# Shaping a nanobody against an SCP2 domain protein

The target was an SCP2 domain-containing protein from a Gemmatimonadota bacterium, and the sequence used may represent one domain of it. The site combined a largely hydrophobic helical surface, a charged edge and neighboring loops.

Target sequence: MLQVLSLRGLLEAIAPELTERLRKAKQATGEIGLRVRGETVGLAWDGERLTVGEGKGDWVEIGQDGVMKMVLGLVPVEQVVEGEREDVAMLRAAFPVQGTATGVWG

Starting nanobody (VHH) sequence: QVQLVEYGGGSVQAGGYLRLSCVASGSISNFFAIGWYRQAPGKERELVASIIGGSYPLYADSVKGRFTISRDNAKNTVYLQMNSLKPEDTAVYYCAAIERSYPTEYYWGQGTQVTVSS

Modelled complex:
Amino acid sequence: MLQVLSLRGLLEAIAPELTERLRKAKQATGEIGLRVRGETVGLAWDGERLTVGEGKGDWVEIGQDGVMKMVLGLVPVEQVVEGEREDVAMLRAAFPVQGTATGVWG
Amino acid sequence: QVQLVEYGGGSVQAGGYLRLSCVASGSISNFFAIGWYRQAPGKERELVASIIGGSYPLYADSVKGRFTISRDNAKNTVYLQMNSLKPEDTAVYYCAAIERSYPTEYYWGQGTQVTVSS
């Protein structure tokens, strides 16, 4: 299991990059929470900037081992979100797959 | 095209140490992530450690407390200090990186062999 200091700290550290990705994707405004091991952190996209907060709205559960795979672009977001797929368009735009033709990690 | 070259692999006895270097052909400040992956024979390639967002270190549980990732921007180099090595750390270690903004693919080094004998 990858050990991060905190989910919020990680997301705050990469928020500038996520902002650029969402801006390039022209992603619709929205919010979604990420929940890992009981900690929920909110991502709010206002069309110009992604902000990290408490996660008071809808959220998706990400498996304990999935956070870093998602952040590093090693697998599609759908592979690490637990349960039935929800509308995860914002997460897909923020965390695209970044593999070469090989791309097999499972 | 970004090129990554690994240095520092070798053979050591269990309990030993090695330091790997990954030298990039361009500024490492341009990467969203740069770090180390390893692949043992018959195993899937796995993350070892990465620096994300320019400064945030992440480690696999299997190496936490034993390995330290660091960087030197002036030398365009990322290091992996590997202490308290175990036979299960035996693998080819790859440096890999992805650029900031509009990332399309990881760049990979050729790999360096690390062998830890009991």
């Amino acid at each position: 299991m990858l050990q991060v200091l905190s989910l919020r700290g990680l997301l705050e550290a990469i928020a500038p990059e996520l902002t650029e990705r969402l801006r390039k994707a022209k992603q619709a405004t929205g919010e979604i929470g990420l929940r890992v091991r009981g900690e929920t952190v909110g991502l709010a996209w206002d069309g110009e900037r992604l902000t990290v907060g408490e996660g008071k709205g809808d959220w998706v559960e990400i498996g304990q081992d999935g956070v870093m795979k998602m952040v590093l672009g090693l697998v599609p977001v759908e592979q690490v979100v637990e349960g039935e797929r929800e509308d995860v368009a914002m997460l897909r735009a923020a965390f695209p797959v970044q593999g070469t033709a090989t791309g097999v990690w499972g | 095209q970004v090129q990554l070259v690994e240095y520092g692999g070798g053979s050591v006895q269990a309990g030993g140490y090695l330091r790997l270097s990954c030298v990039a052909s361009g500024s490492i400040s341009n990467f969203f992530a740069i770090g180390w992956y390893r692949q043992a024979p018959g195993k899937e390639r796995e993350l070892v450690a990465s620096i994300i967002g320019g400064s945030y270190p992440l480690y696999a549980d299997s190496v936490k407390g034993r390995f330290t990732i660091s960087r030197d921007n002036a030398k365009n180099t990322v290091y992996l200090q590997m202490n308290s090595l175990k036979p299960e750390d035996t693998a080819v270690y790859y440096c890999a990186a992805i650029e900031r903004s509009y990332p399309t693919e990881y760049y990979w080094g050729q790999g360096t062999q690390v062998t830890v004998s009991s």

Residues are numbered sequentially along each chain, not by an antibody scheme. All structures and binding effects were computed, and experiments would be needed to confirm them.

## CDR1 and CDR3 around target V71 and Q98

The first design carried F32->Y + I98->T + Y106->R. In CDR1, F32 had rested against target I14, E17 and V71. In CDR3, I98 had touched target Q98, while Y106 had lain against target L72, L74 and Q98 and hydrogen-bonded to the L72 backbone. Introduced together, these replacements improved predicted affinity, and the design became the running best.

Y32 kept the old contacts, reached target R21 and Q98, and hydrogen-bonded to the V71 backbone. T98 hydrogen-bonded to target Q98, and R106 to the backbones of target L72 and Q98. Adding polar bonds while keeping an aromatic ring at 32 may have helped, though no replacement could take sole credit.

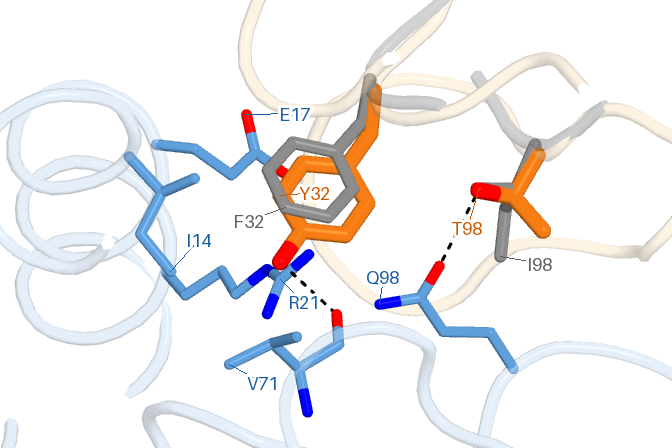
F32->Y + I98->T, with old side chains gray, new ones orange, and target I14, E17, R21, V71 and Q98 blue. Dashes in these pictures mark polar contacts in a single prediction; the description keeps to bonds found in a majority of the models.

Y32->R replaced the ring that lay among target I14, E17, R21, V71 and Q98. The affinity prediction was a steep decline from the running best. The complex could not be modelled reliably. Although arginine might pair with target E17, it probably could not substitute for a ring against hydrophobic I14 and V71.

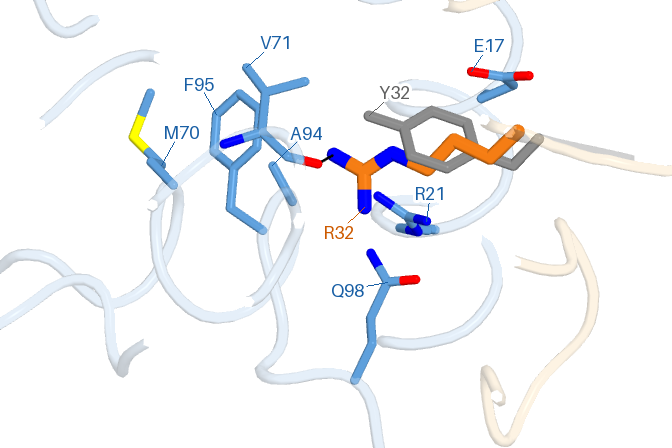
Y32->R with target E17, R21, V71 and Q98.

R100->H + Y102->S + R106->K altered CDR3, where R100 had grazed target E17, Y102 had touched target R21 and P96, and R106 had bonded to the target backbone. With these replacements, engagement was predicted to be impaired. H100 hydrogen-bonded to target E17, but S102 had no lasting partner and K106 merely touched target G99. Losing arginine's backbone bonds was one plausible cost.

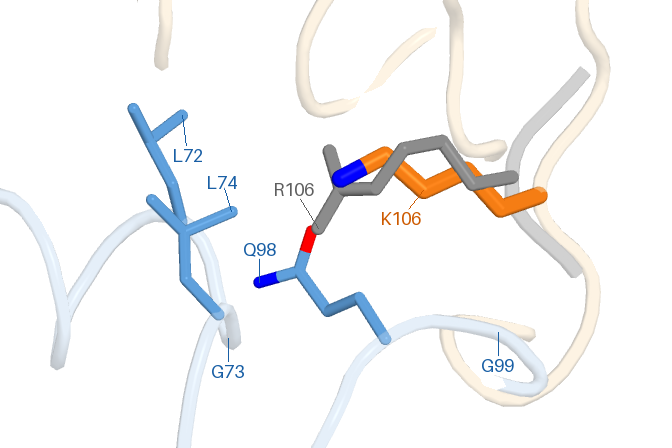
R106->K with target L72, G73, L74, Q98 and G99.

G53->F + L58->N + R106->L combined CDR2 replacements with another at the backbone-bonding R106. G53 had brushed target A13 and I14, and L58 had rested on target L10 and L72. Predicted binding worsened sharply, and no dependable arrangement emerged. Crowding at 53, polarity at 58 or lost hydrogen bonds at 106 could each have contributed.

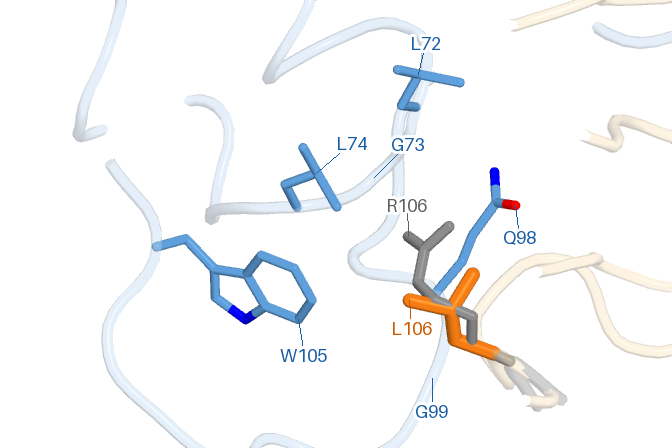
R106->L, laid onto the earlier design's pose, with target L72, L74, Q98 and W105.

R106->Y alone restored the starting residue where arginine had bonded to the backbones of target L72 and Q98. With it introduced, binding was expected to stay about the same, and R106 was retained. Y106 kept the L72 bond and lay against target L72, L74 and Q98, so ring packing apparently compensated for the missing bond. This suggested that the earlier gain came mainly from the replacements at 32 and 98, singly or together.

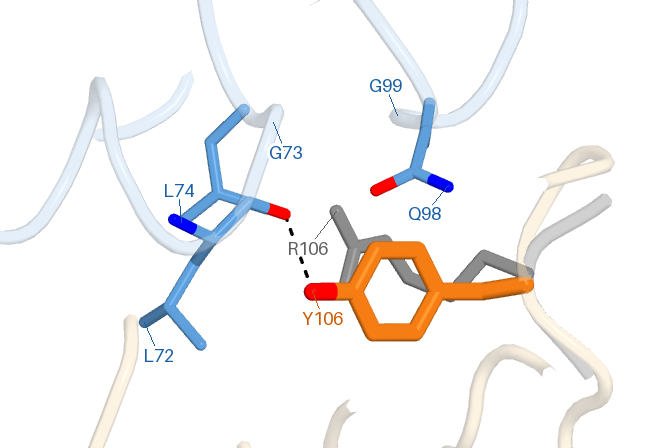
R106->Y with target L72, G73, L74, Q98 and G99.

## The helical face and its charged edge

In S50->Y + Y59->F + R100->L, the old residues had respectively grazed target L72, touched target Q3 and grazed target E17. Introduced into the binder, the set severely compromised predicted affinity. Y50 met target L72, F59 made a backbone bond with target Q3, and L100 lay along target E17, E20 and R21. However, binder Y32, Y37 and L47 lost their respective contacts with target I14, L74 and M68, perhaps because the bulk at 50 shifted the binder.

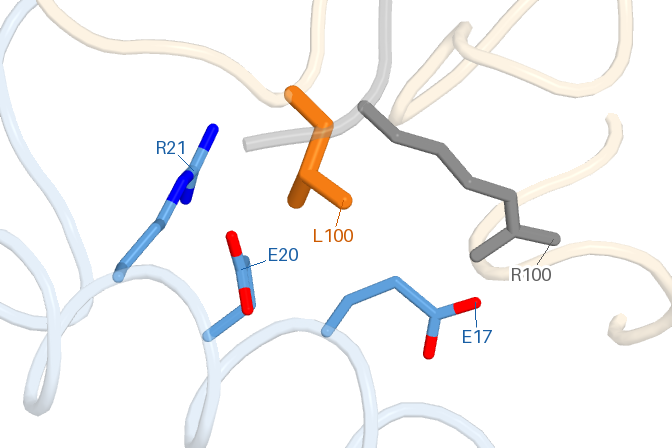
R100->L with target E17, E20 and R21.

Y32->F + Y56->F + T98->R changed residues that had hydrogen-bonded to the target's V71 backbone, S6 backbone and Q98, respectively. Computed affinity fell far below the running best. R98 still bonded to target Q98, but both phenylalanines lost their backbone bonds and some packing, and binder I52 left target I14 and V71. The missing hydroxyls, the longer side chain at 98, or both may have been responsible.

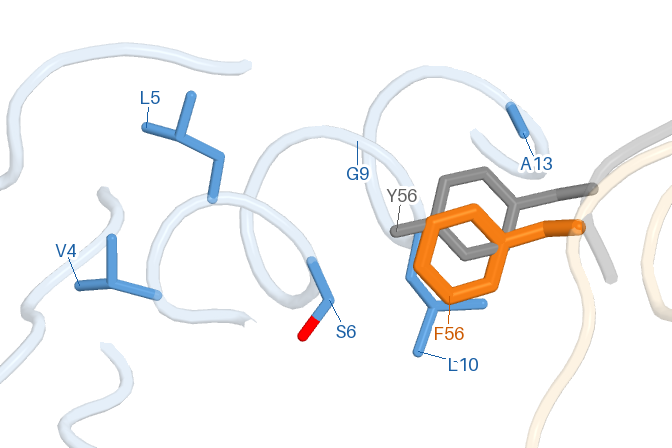
Y56->F with target S6, G9, L10 and A13.

Y102->M replaced the ring that had touched target R21 and P96. With methionine there, engagement was predicted to be preserved, and the running best stayed unchanged. M102 made no consistent contact, suggesting that the ring's contacts contributed little.

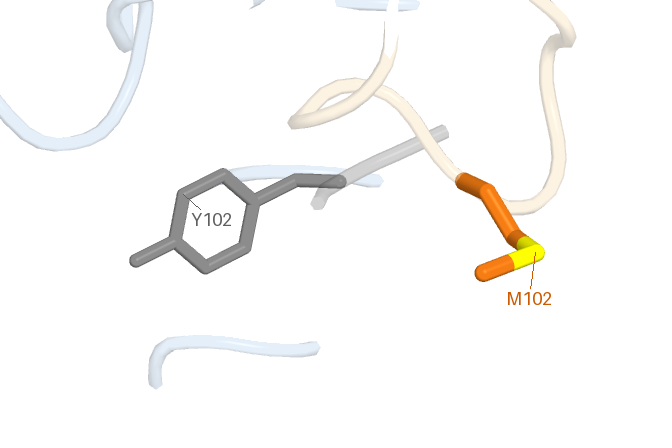
Y102->M, with the old binder laid onto the new pose and no target residue close enough to draw.

A33->L enlarged a CDR1 residue that had only just reached target L72. Modelled binding worsened greatly. L33 pressed against L72, but binder Y37 lost target L74, and R106 lost its bond to the target Q98 backbone. The space probably suited only a small residue: a light contact need not mean there is room to fill.

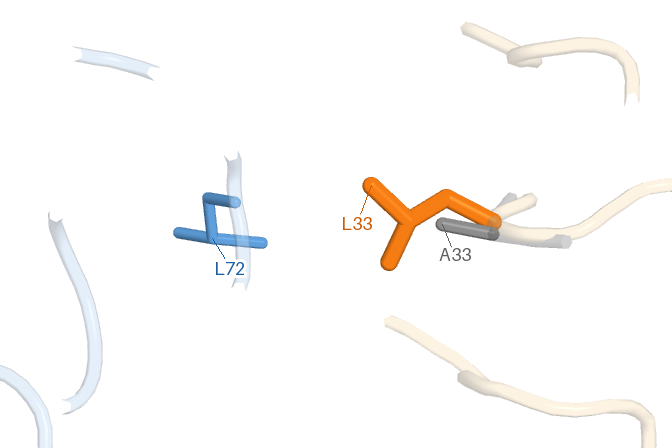
A33->L with target L72.

## CDR3 between the helix and the loop

Y32->F + T104->N + R106->F changed residues that had bonded to the target backbone: Y32 at V71, T104 at G99, and R106 at L72 and Q98. Once these were introduced, binding was predicted to weaken greatly. N104 hydrogen-bonded to target Q98, but the phenylalanines offered only packing, and binder I52 and L58 lost hydrophobic contacts. The backbone bonds may have helped seat the whole interface.

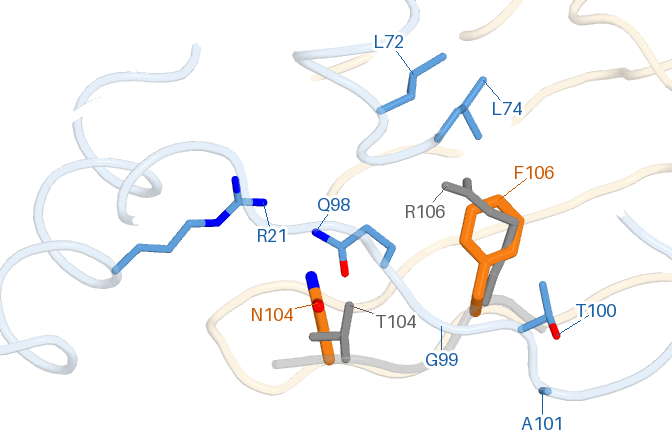
R106->F + T104->N with target L72, L74, Q98 and G99.

Before P57->E + R100->P + Y102->N, P57 had touched target Q3, R100 had skimmed target E17, and Y102 had met target R21 and P96. Together the replacements compromised predicted affinity. Neither E57 nor N102 held a contact, while P100 still skimmed E17. Removing one proline and adding another may have altered both loops' shapes.

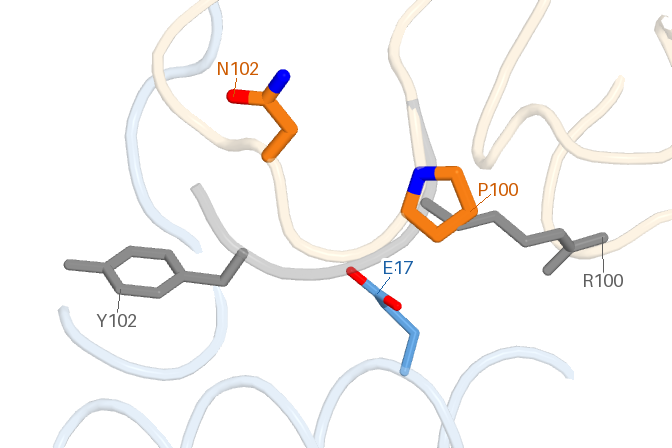
Y102->N + R100->P with target E17, the old binder laid onto the new pose.

R100->P was then made alone, at the same glancing contact with target E17. The affinity estimate showed a decline from the running best. That contact remained marginal, while binder I52 lost target I14. Local contacts explained little, though proline's rigid backbone or the loss of positive charge near E17 could have mattered.

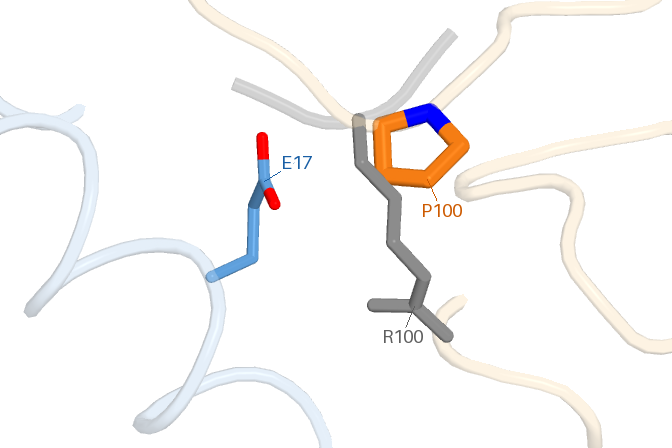
R100->P with target E17.

T98->H replaced the threonine that had both touched and hydrogen-bonded to target Q98. With histidine there, engagement was predicted to be badly impaired. H98 kept a hydrogen bond but lost the packing, and binder Y32 lost target R21 and Q98. The wider ring probably disturbed its neighbors.

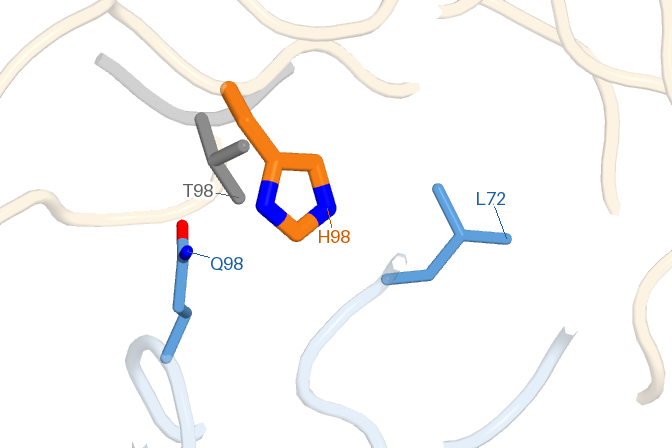
T98->H with target L72 and Q98.

## The CDR2 patch and the CDR3 tip

I52->V shortened a CDR2 side chain lying against target I14 and V71. Predicted binding improved, making this design the running best. V52 kept both contacts and also reached target L72. Valine is branched and hydrophobic like isoleucine, and being one carbon smaller may have let the surfaces settle closer.

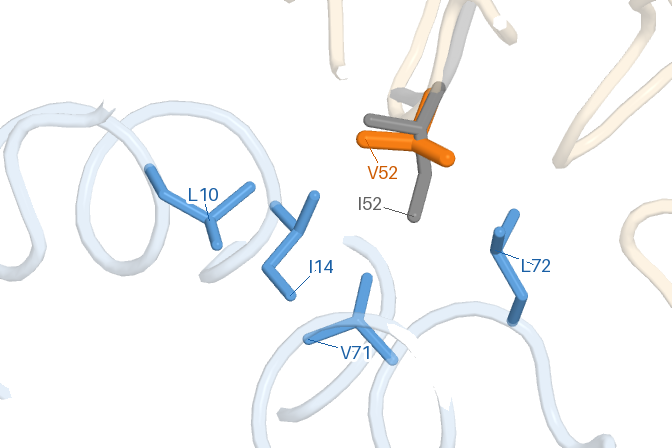
I52->V with target L10, I14, V71 and L72.

In T98->I + S101->L + T104->N, T98 had bonded to target Q98, while S101 and T104 had brushed target K24 and G99, respectively. Introduced into the binder, these gave a lower predicted affinity. I98 and N104 rested on target Q98, and L101 on target E20. Leucine may have been poorly suited to that charged edge, although its effect was not isolated.

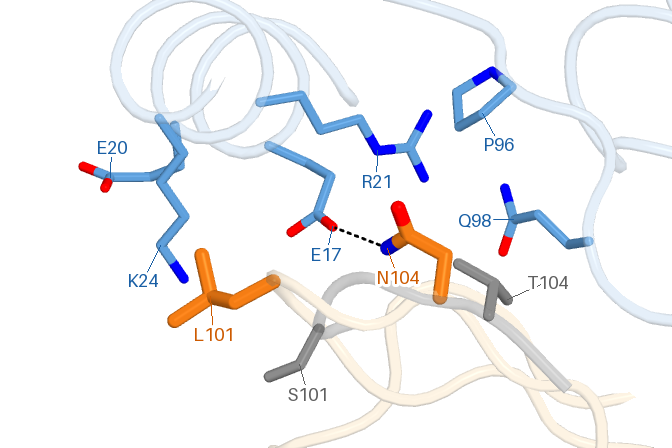
T104->N + S101->L with target E17, E20, K24, P96 and Q98.

T104->N alone changed the residue that had brushed target G99. Computed affinity showed no real departure from the running best, which kept T104. N104 made a backbone-to-backbone bond with target T100, while binder Y56 lost target L5, possibly an even trade.

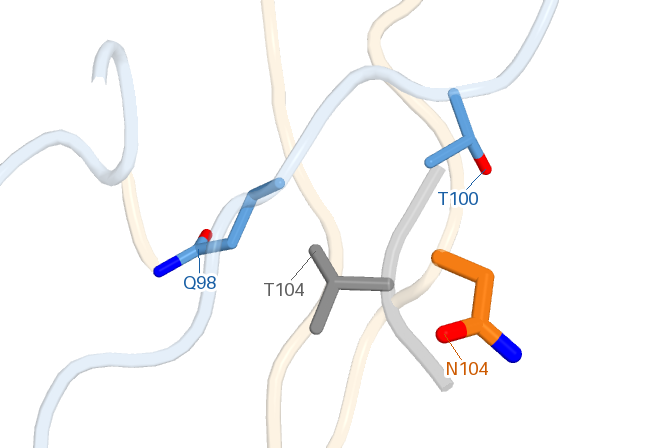
T104->N with target Q98 and T100.

Y56->F + E105->R + R106->H spanned both loops. Y56 had bonded to the target S6 backbone and covered L5, G9, L10 and A13, E105 had grazed target G99, and R106 had bonded to target L72 and Q98. With the set introduced, binding was expected to weaken. R105 touched target A101 and H106 found new loop contacts, but F56 lost the S6 bond and H106 the L72 bond. Those losses may have outweighed the gains.

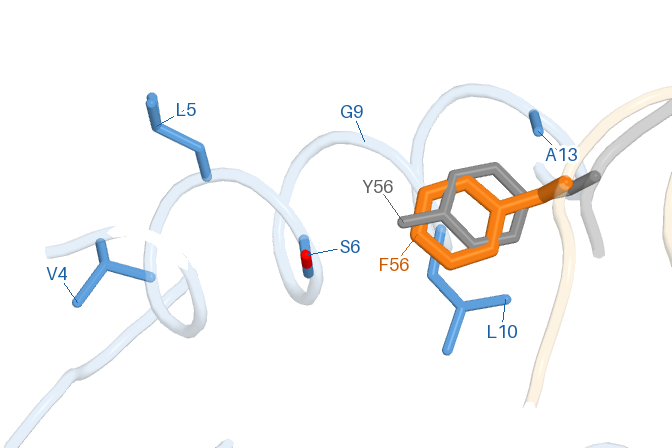
Y56->F with target L5, S6, G9, L10 and A13.

Before L58->H + Y59->T + S101->G, L58 had nestled among target L10, M68 and L72, Y59 had touched target Q3, and S101 had skimmed target K24. Predicted binding worsened drastically, and the binder could not be placed with confidence. Putting polar histidine into that hydrophobic cluster was a plausible, unisolated cause.

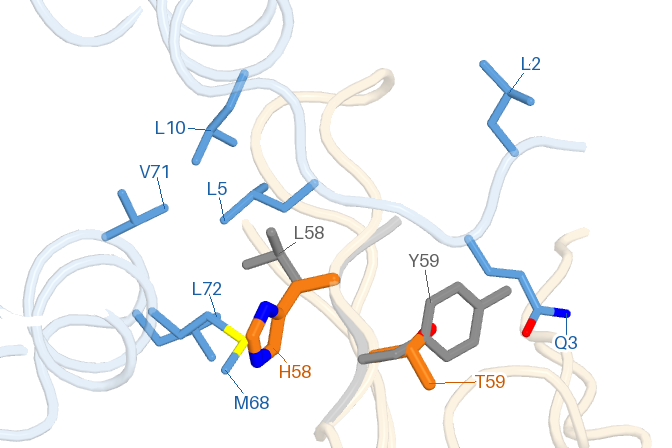
L58->H + Y59->T, laid onto the earlier design's pose, with target Q3, L10, M68 and L72.

T98->I + Y102->G + T104->N changed the threonine bonded to target Q98 and residues that by then only grazed target K24 and G99. With these replacements, engagement was predicted to be enhanced, and the design became the running best.

I98 rested on target Q98, while N104 touched target P96 and Q98 and made a backbone bond with G99. Binder E105 and R106 gained hydrogen bonds to target Q98 and G73, respectively. The same replacements at 98 and 104 had fared worse alongside S101->L, so keeping serine, adding a flexible glycine, or both probably helped CDR3 fit the target loop.

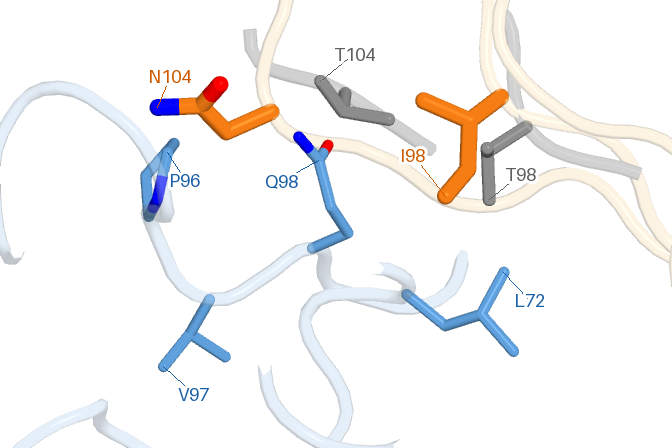
T104->N + T98->I with target L72, P96, V97 and Q98.

## The whole interface

That design was the overall best, with predicted binding far better than the start. It carried F32->Y + I52->V + Y102->G + T104->N + Y106->R, position 98 having returned to isoleucine.

Final sequence: QVQLVEYGGGSVQAGGYLRLSCVASGSISNFYAIGWYRQAPGKERELVASIVGGSYPLYADSVKGRFTISRDNAKNTVYLQMNSLKPEDTAVYYCAAIERSGPNERYWGQGTQVTVSS

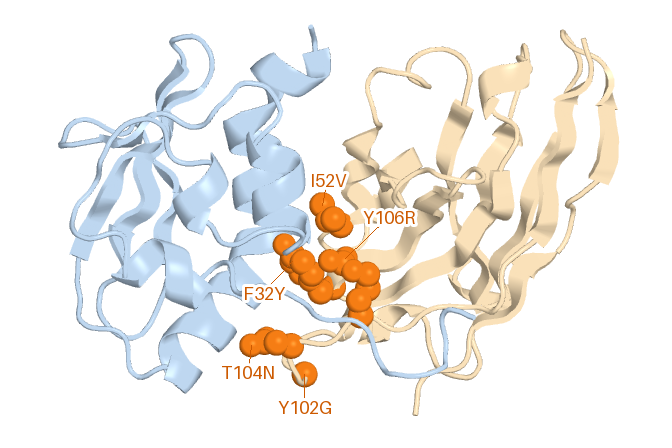
The final complex, with the target pale blue, the binder pale orange and side chains that differ from the start as orange spheres.

The predictions favored closely fitted hydrophobic residues on the target helices: binder V52 and L58, supported by framework L47, covering target L10, I14, M68, V71 and L72. Around them, they favored side chains that both packed and hydrogen-bonded to the target backbone, namely tyrosine at binder 32 and 56, and arginine or tyrosine at 106. CDR3 did best with compact, branched isoleucine or threonine at 98, serine at 101, and G102 with N104 in the combination tested.

The predictions disfavored added bulk at binder 33 and 98, arginine at 32 and proline at 100. Less certainly, since these changes came in groups, they also argued against polar residues at 58, large rings at 50 and 53, and removing the hydroxyls of Y32 and Y56.